Researcher: A lone tryptophan stands out at this largely helical site on the phage tail assembly chaperone protein, TAC, from Kaistia soli.

The target sequence is: MELSNLRVNLVNIEQGAWVNKIPGLGDMALKVRGFGNADYERVSSELVAALPLAARGDEKESNRIATTLLVETVLLDWSGLTADAKPVPFSKEKAFELLSDPAYRDLANGVSWAAQRVARIFDDSIEADAKN

Our 70-residue minibinder starts as: DNRNYLFIYREEDDVYILIVAKEGGEKRIFIRRYPARDVFQIQTLIDLFGRDVKEDLTKEEFLEKIRRLA

Predicted structure:
Amino acid sequence: MELSNLRVNLVNIEQGAWVNKIPGLGDMALKVRGFGNADYERVSSELVAALPLAARGDEKESNRIATTLLVETVLLDWSGLTADAKPVPFSKEKAFELLSDPAYRDLANGVSWAAQRVARIFDDSIEADAKN
Amino acid sequence: DNRNYLFIYREEDDVYILIVAKEGGEKRIFIRRYPARDVFQIQTLIDLFGRDVKEDLTKEEFLEKIRRLA
Repeated sequence: MELSNLRVNLVNIEQGAWVNKIPGLGDMALKVRGFGNADYERVSSELVAALPLAARGDEKESNRIATTLLVETVLLDWSGLTADAKPVPFSKEKAFELLSDPAYRDLANGVSWAAQRVARIFDDSIEADAKN
Repeated sequence: DNRNYLFIYREEDDVYILIVAKEGGEKRIFIRRYPARDVFQIQTLIDLFGRDVKEDLTKEEFLEKIRRLA
């Protein structure tokens, strides 16, 4: 294991970066902060603390909390999303609508995947991924 | 002690998650299985319930955890 491969990009985690080549999302790119950013840590702690014991592990409640976390603290922007061949602009309202809908689970999985990956992207990683 | 314990066992195609949630002397136990491609579902549980204790287990260790809770 090379030592540099153990590093994470703290700027990307806190500030966000664009991620492309996301499984299930084709040519879409997502701008995301990493899991473990300060807002994510704070909001997730507050939401879990407010969750009754009987509701912990309930999948519907967990998904509602996770959608809130992704929209409020992780997902910043998207590109390459269209409806009827017209661009769908990013907004937090539209993000919440789509991420709350099980029919669009590929988008929710893609946001989560990107948030895991963004911590490992350094300076020219997006351009490097495009050439590969 | 108000703590969440998350135990996870991963296979090539499936991920198994055991959550033990403790609060005020009460305990709740949840077992979930997801296809490994369901990153949203898996990451959600890890982030929400793996903050206090999270252990990646072998199959045998995971089954033993379940047996001890029964």

Modeller: The structures and outcomes here are computed predictions, plausible but unverified by measurement. The starting binder has no reliable placement on the target, so its contacts are unknown.

Researcher: True or false: p.Arg28Met + p.Arg32Gln + p.Thr44Ser, in the binder's third strand and first helix, changes predicted binding very little.

Modeller: False; predicted binding deteriorates. The placement stays uncertain, so no contact explains why.

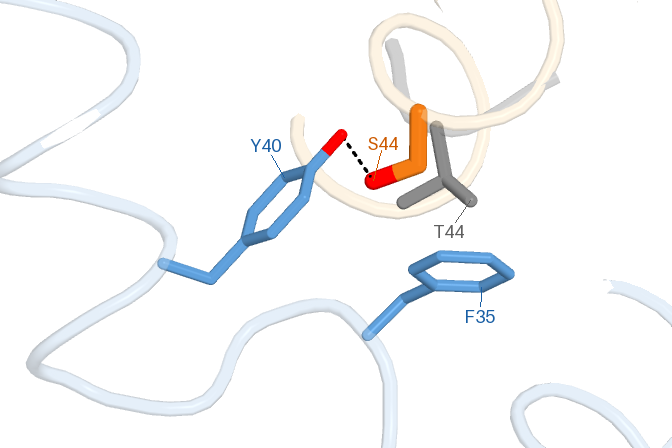
Binder p.Thr44Ser near target Phe35 and Tyr40, with the old binder overlaid on the new pose, the old side chain gray, the new orange and target residues blue. The close-ups each come from a single predicted structure, whose polar contacts are dashed; the text counts only contacts that most of the models share.

Researcher: What happens to computed affinity with p.Asn4Asp, in the first strand?

Modeller: Predicted affinity holds steady, still without a dependable pose. The starting design remains the current lead.

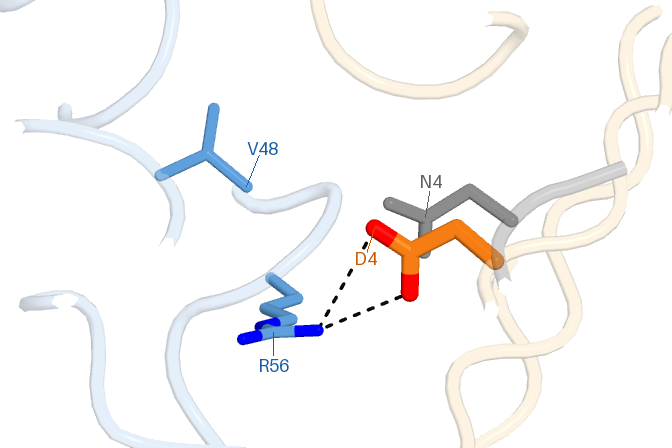
Binder p.Asn4Asp with target Val48 and Arg56.

Researcher: If the binder carried p.Glu23Val + p.Arg28Ser + p.Phe40His, spanning two strands and the first helix, would modelled binding get stronger?

Modeller: No, it is expected to weaken instead. The interface is too uncertain to suggest a cause.

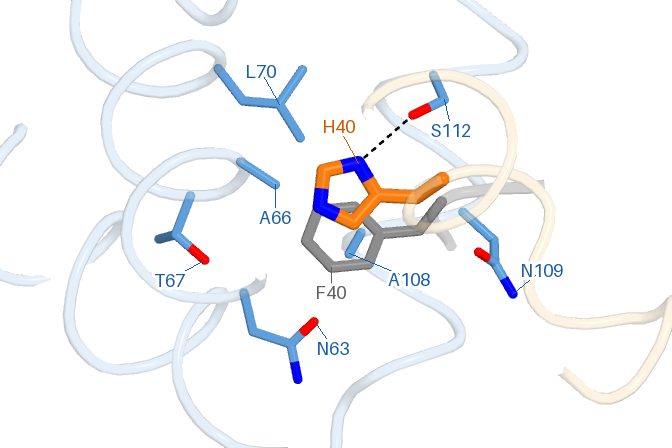
Binder p.Phe40His with target Ala66, Leu70 and Asn109.

Researcher: True or false: p.Glu26Lys + p.Arg32Phe + p.Val39Phe, in the third strand and first helix, makes little difference.

Modeller: False; modelled binding worsens, again with no clear placement to interpret.

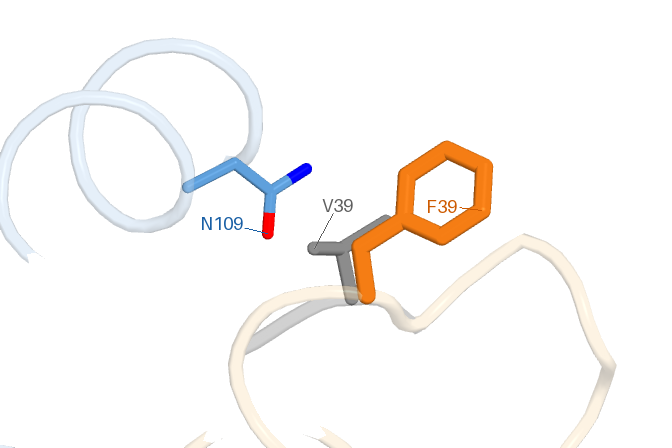
Binder p.Val39Phe near target Asn109, with the old binder overlaid on the new pose.

Researcher: How does predicted affinity respond to p.Glu23Asp + p.Phe30Tyr + p.Val39Gln, across two strands and the first helix?

Modeller: Computed affinity stays about level and the pose remains unsettled. The mutant is set aside.

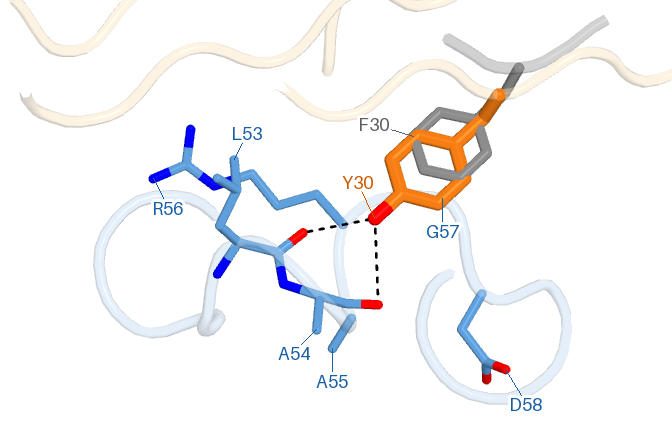
Binder p.Phe30Tyr beside target Leu53 through Asp58.

Researcher: Would p.Arg32Gly + p.Phe40Pro, in the third strand and first helix, be expected to strengthen binding?

Modeller: No, predicted binding weakens. Glycine can loosen strands and proline can disturb helices, but without a trustworthy pose that is conjecture.

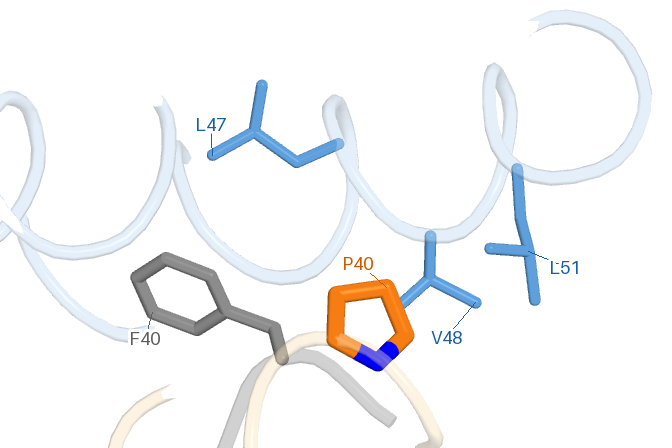
Binder p.Phe40Pro near target Leu47, Val48 and Leu51, with the old binder overlaid on the new pose.

Researcher: True or false: p.Arg51Lys, in a loop with no known contacts, changes modelled binding very little.

Modeller: False; predicted binding improves, and this becomes the current lead. A credible pose emerges, with binder Lys51 forming a salt bridge to target Glu41 and a hydrogen bond to target Ser44. The charge is unchanged, so lysine's smaller tip may simply fit better.

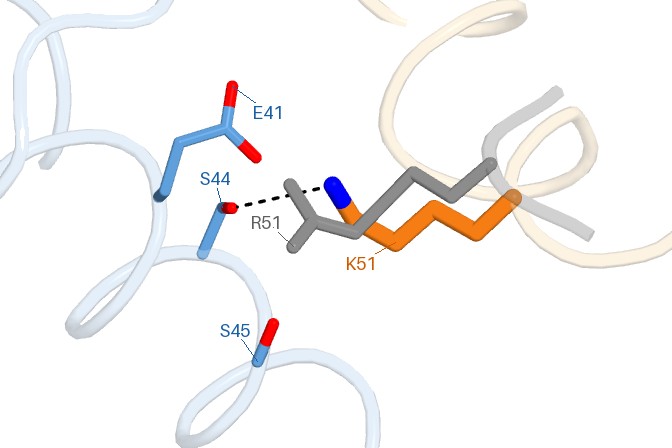
Binder p.Arg51Lys with target Glu41, Ser44 and Ser45.

Researcher: What happens to computed affinity with p.Arg37Lys? That loop arginine only grazes target Asn109.

Modeller: Predicted affinity rises, and the mutation is kept. The lysine also just grazes Asn109, while binder Glu23 loses a hydrogen bond to the target's Leu53 backbone. These contacts don't explain the gain.

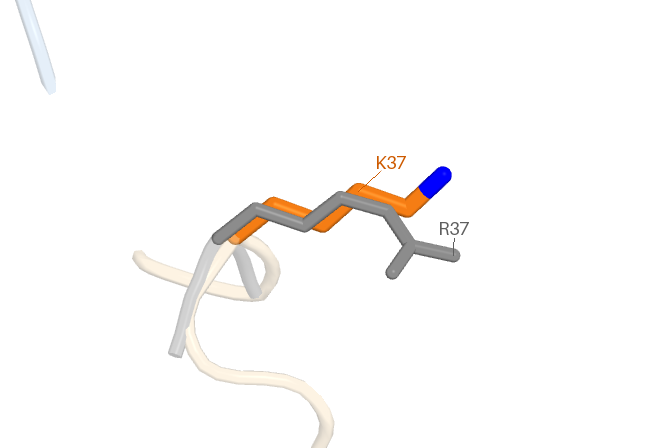
Binder p.Arg37Lys, with no target residue close enough to draw.

Researcher: Would p.Arg28Ala + p.Asp47Gly + p.Phe49Tyr strengthen predicted binding? The strand arginine rests against target Leu53 and Ala54. In the first helix, the aspartate contacts and hydrogen-bonds to target Tyr40, and the phenylalanine leans on target Arg56.

Modeller: Yes, modelled binding strengthens, and all three carry forward. Binder Tyr49 keeps the Arg56 contact, reaches target Val48 and hydrogen-bonds to the target's Gly57 backbone. Binder Ala28 retains only Leu53, and binder Gly47 hardly engages. Elsewhere, binder Tyr34 gains a hydrogen bond to target Glu59. The added hydroxyl plausibly anchors the target's loop, though its effect isn't isolated.

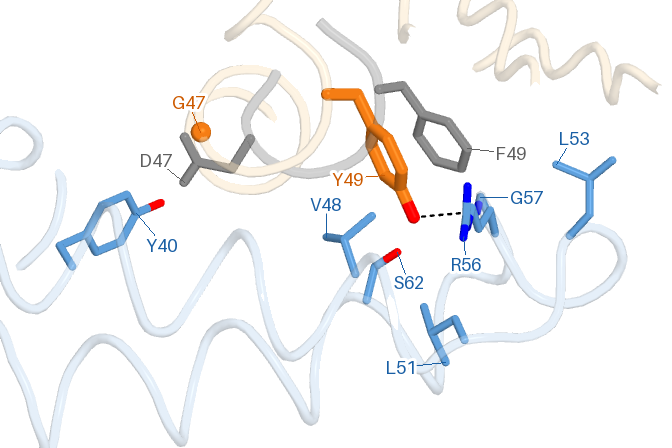
Binder p.Phe49Tyr + p.Asp47Gly with target Tyr40, Val48, Arg56 and Gly57.

Researcher: True or false: p.Leu48Ile changes little. This helix leucine nestles against target Val48, Ser62 and Ile65.

Modeller: False; predicted binding deteriorates, so leucine stays. Isoleucine keeps those partners, but binder Tyr49 loses contact with target Val48. Branching nearer the backbone may disturb the neighbouring ring.

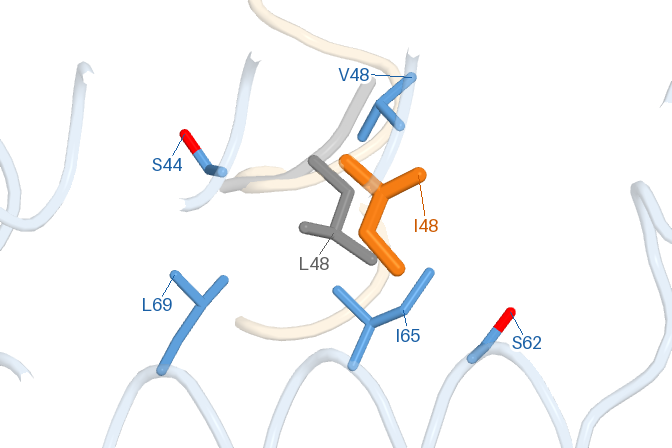
Binder p.Leu48Ile with target Val48, Ser62 and Ile65.

Researcher: What does p.Leu45Val do to modelled affinity? That helix leucine merely brushes target Ser62.

Modeller: Predicted affinity falls sharply. Valine makes no lasting target contact, binder Val39 loses its packing against target Ser112 and Trp113, and binder Tyr34 loses its bond to target Glu59. The leucine may support the helix's position from within the binder.

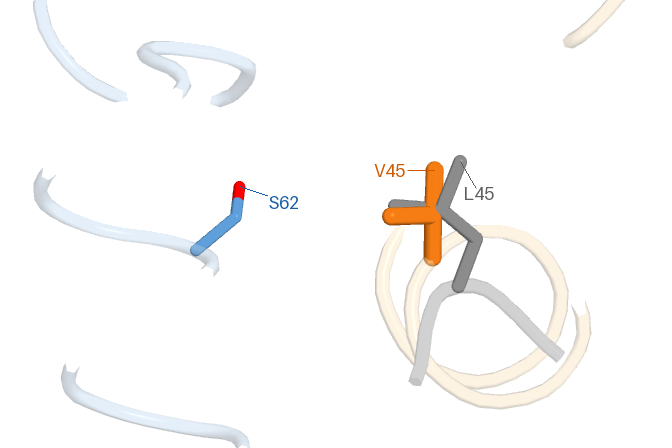
Binder p.Leu45Val with target Ser62.

Researcher: Would p.Phe30Tyr + p.Gln41Gly + p.Leu48Ile strengthen computed binding? The phenylalanine lies against target Arg56 and Gly57, the helix glutamine hydrogen-bonds to target Asn63, and the leucine meets target Val48, Ser62 and Ile65.

Modeller: No, it is predicted to weaken, and the current lead stands. Binder Tyr30 hydrogen-bonds to the target backbone at Ala54 and Arg56, but the glycine gives up Asn63 and the isoleucine loses Ser62. Losses along the helix may outweigh the new bonds.

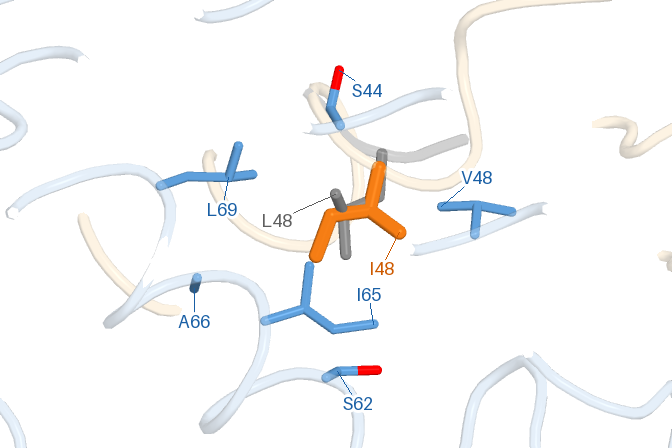
Binder p.Leu48Ile amid target Val48, Ser62, Ile65 and Ala66.

Researcher: True or false: p.Tyr49Ile matters little. The tyrosine touches target Val48 and Arg56 and bonds to the target's Gly57 backbone.

Modeller: False; computed binding deteriorates greatly. Isoleucine only skims Val48 and Arg56 and loses the hydrogen bond, while binder Val39 loses its backbone bond to target Asn109. The shorter side chain probably cannot bridge the target's helix and loop.

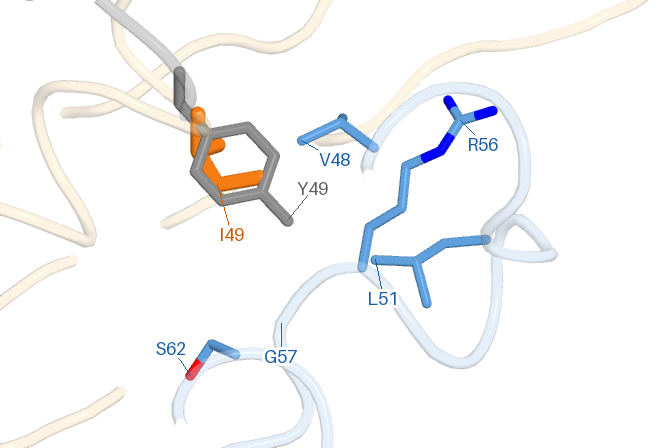
Binder p.Tyr49Ile with target Val48, Arg56 and Gly57.

Researcher: What happens to modelled affinity with p.Asn2Ser + p.Phe30Tyr? The first-strand asparagine has no stable target partner, and the phenylalanine still covers target Arg56 and Gly57.

Modeller: Predicted affinity rises, making this the current lead. Binder Ser2 hydrogen-bonds to Arg56. Binder Tyr30 keeps the ring's contacts, adds target Asp58 and bonds to the target's Ala54 backbone, while binder Tyr49 gains a hydrogen bond to target Ser62. Tyrosine seems suited to the loop's exposed backbone, but earlier mutants carrying Tyr30 bring no gain, so it can't take sole credit.

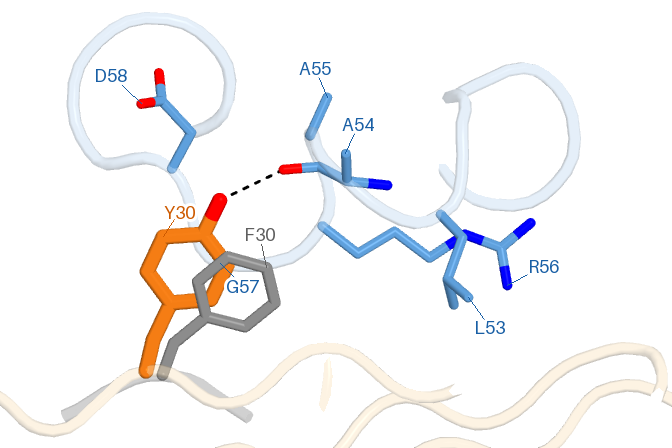
Binder p.Phe30Tyr with target Ala54, Arg56, Gly57 and Asp58.

Researcher: If the binder carried p.Tyr30Leu + p.Gln43Ser + p.Leu45Asp, would predicted binding get stronger? The tyrosine holds that loop, the helix glutamine touches target Phe35 and hydrogen-bonds to target Gln116, and the leucine brushes target Ser62.

Modeller: No, it is expected to weaken drastically, and the pose becomes unreliable. Removing two hydrogen-bonding groups and putting a charge at a possibly structural position could all contribute.

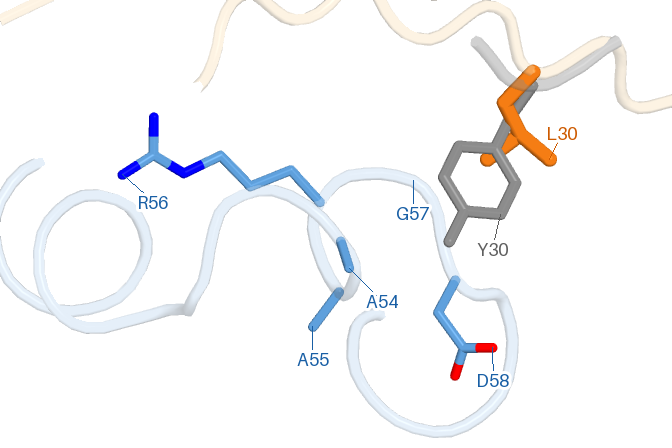
Binder p.Tyr30Leu, overlaid on the earlier pose, beside target Ala54 through Asp58.

Researcher: True or false: p.Ala28Thr + p.Asp38Glu + p.Phe40Arg changes computed binding very little. The alanine touches target Leu53, and the loop aspartate forms a salt bridge with target Arg105. The phenylalanine sits among target Asn63, Ala66, Leu70, Arg105, Ala108 and Asn109.

Modeller: False; predicted binding is far worse. Threonine adds a hydrogen bond to the Leu53 backbone, but glutamate loses the salt bridge despite its matching charge, and arginine retains only Leu70, Ala108 and Asn109. That partly hydrophobic pocket probably suits a ring better than a positive charge.

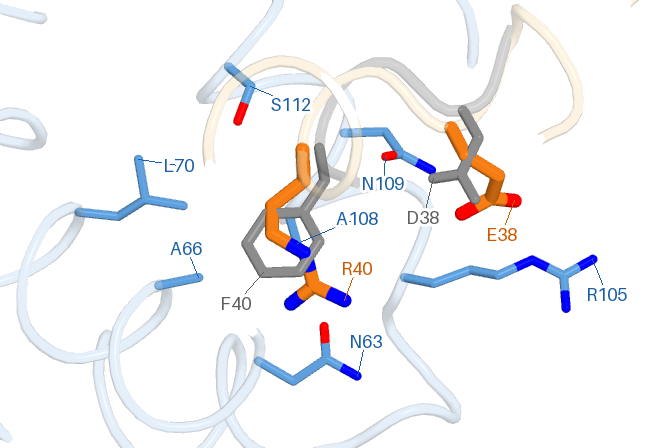
Binder p.Phe40Arg + p.Asp38Glu with target Leu70, Arg105 and Asn109.

Researcher: How does predicted affinity respond to p.Asn4Leu + p.Val39Ile + p.Ile66Val? The asparagine grazes target Val48 and Arg56. The valine contacts target Ser112 and Trp113, its backbone bonding to target Asn109. The second-helix isoleucine has no persistent target contact.

Modeller: Modelled affinity rises, and all three join the current lead. Binder Ile39 keeps valine's partners, perhaps covering the tryptophan more fully. Binder Leu4 only grazes target Val48, binder Val66 stays unengaged, and binder Ser2 loses its bond to target Arg56. No single cause can be separated out.

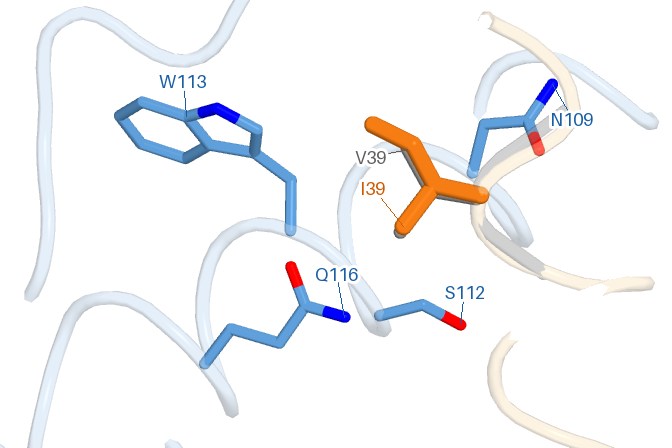
Binder p.Val39Ile with target Asn109, Ser112 and Trp113.

Researcher: Would p.Ile39His + p.Gln41Tyr be expected to tighten binding? The isoleucine rests on target Ser112 and Trp113, while the glutamine touches target Glu59 and bonds to target Asn63.

Modeller: No, predicted binding weakens greatly. Histidine keeps Trp113 but loses Ser112. Tyrosine still touches Asn63 but hydrogen-bonds to target Arg105 instead, and binder Asp38 loses its salt bridge there. The two polar rings may crowd this patch.

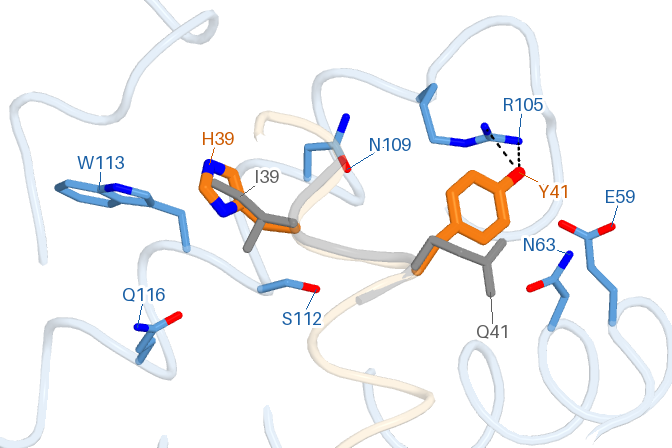
Binder p.Ile39His + p.Gln41Tyr with target Asn63, Arg105, Ser112 and Trp113.

Researcher: True or false: p.Glu26Phe + p.Tyr30Ser + p.Tyr49Asn has little effect. The glutamate skims target Leu53, and both tyrosines lie against target Arg56 and Gly57 and bond to the target's backbone.

Modeller: False; predicted binding deteriorates severely, leaving no convincing pose. Small polar side chains probably cannot replace the tyrosines' reach and surface, though the phenylalanine may also contribute.

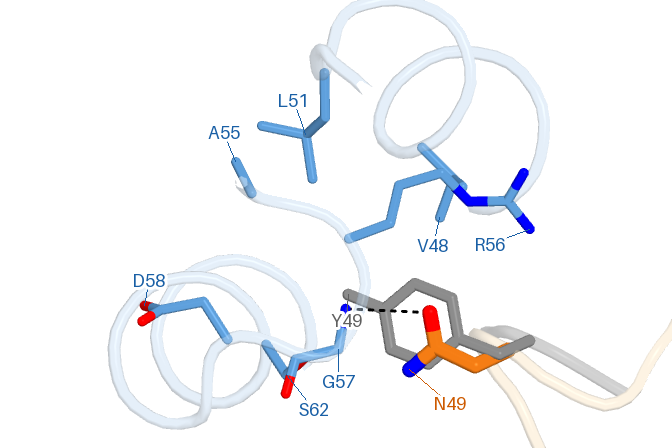
Binder p.Tyr49Asn with target Val48, Arg56, Gly57 and Ser62.

Researcher: Which design is best overall?

Modeller: The current lead, carrying p.Asn2Ser + p.Asn4Leu + p.Arg28Ala + p.Phe30Tyr + p.Arg37Lys + p.Val39Ile + p.Asp47Gly + p.Phe49Tyr + p.Arg51Lys + p.Ile66Val. It is predicted to bind far better than the start, with a confidently modelled interface.

Its sequence is: DSRLYLFIYREEDDVYILIVAKEGGEKAIYIRRYPAKDIFQIQTLIGLYGKDVKEDLTKEEFLEKVRRLA

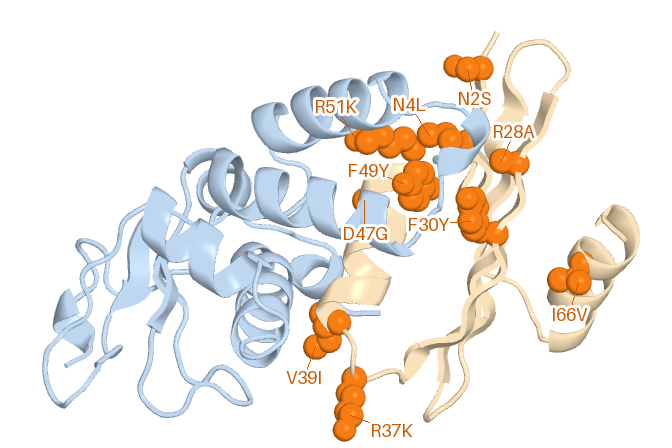
The final complex, with the target pale blue, the binder pale orange and side chains that differ from the start as orange spheres.

Researcher: What does this target want from a binder?

Modeller: The predictions favor tyrosines at binder positions 30 and 49, pairing ring contacts at target Arg56 and Gly57 with hydrogen bonds to the target's backbone. Along the binder's first helix they favor well-fitted hydrophobic residues: Ile39 against target Trp113, Phe40 among target Ala66, Leu70 and Ala108, and Leu48 against target Val48 and Ile65.

Polar contacts surround these. Binder Asp38 and Lys51 pair with target Arg105 and Glu41, while binder Tyr34, Gln41 and Gln43 hydrogen-bond to target Glu59, Asn63 and Gln116, respectively.

Single mutations argue against valine at binder position 45 and isoleucine at 48 or 49. Combined mutants suggest, less firmly, avoiding polar or charged replacements for binder Phe40, histidine at 39, smaller residues at 30 and the loss of glutamine at 41. The predictions also favor keeping binder Leu45, even though it scarcely meets the target.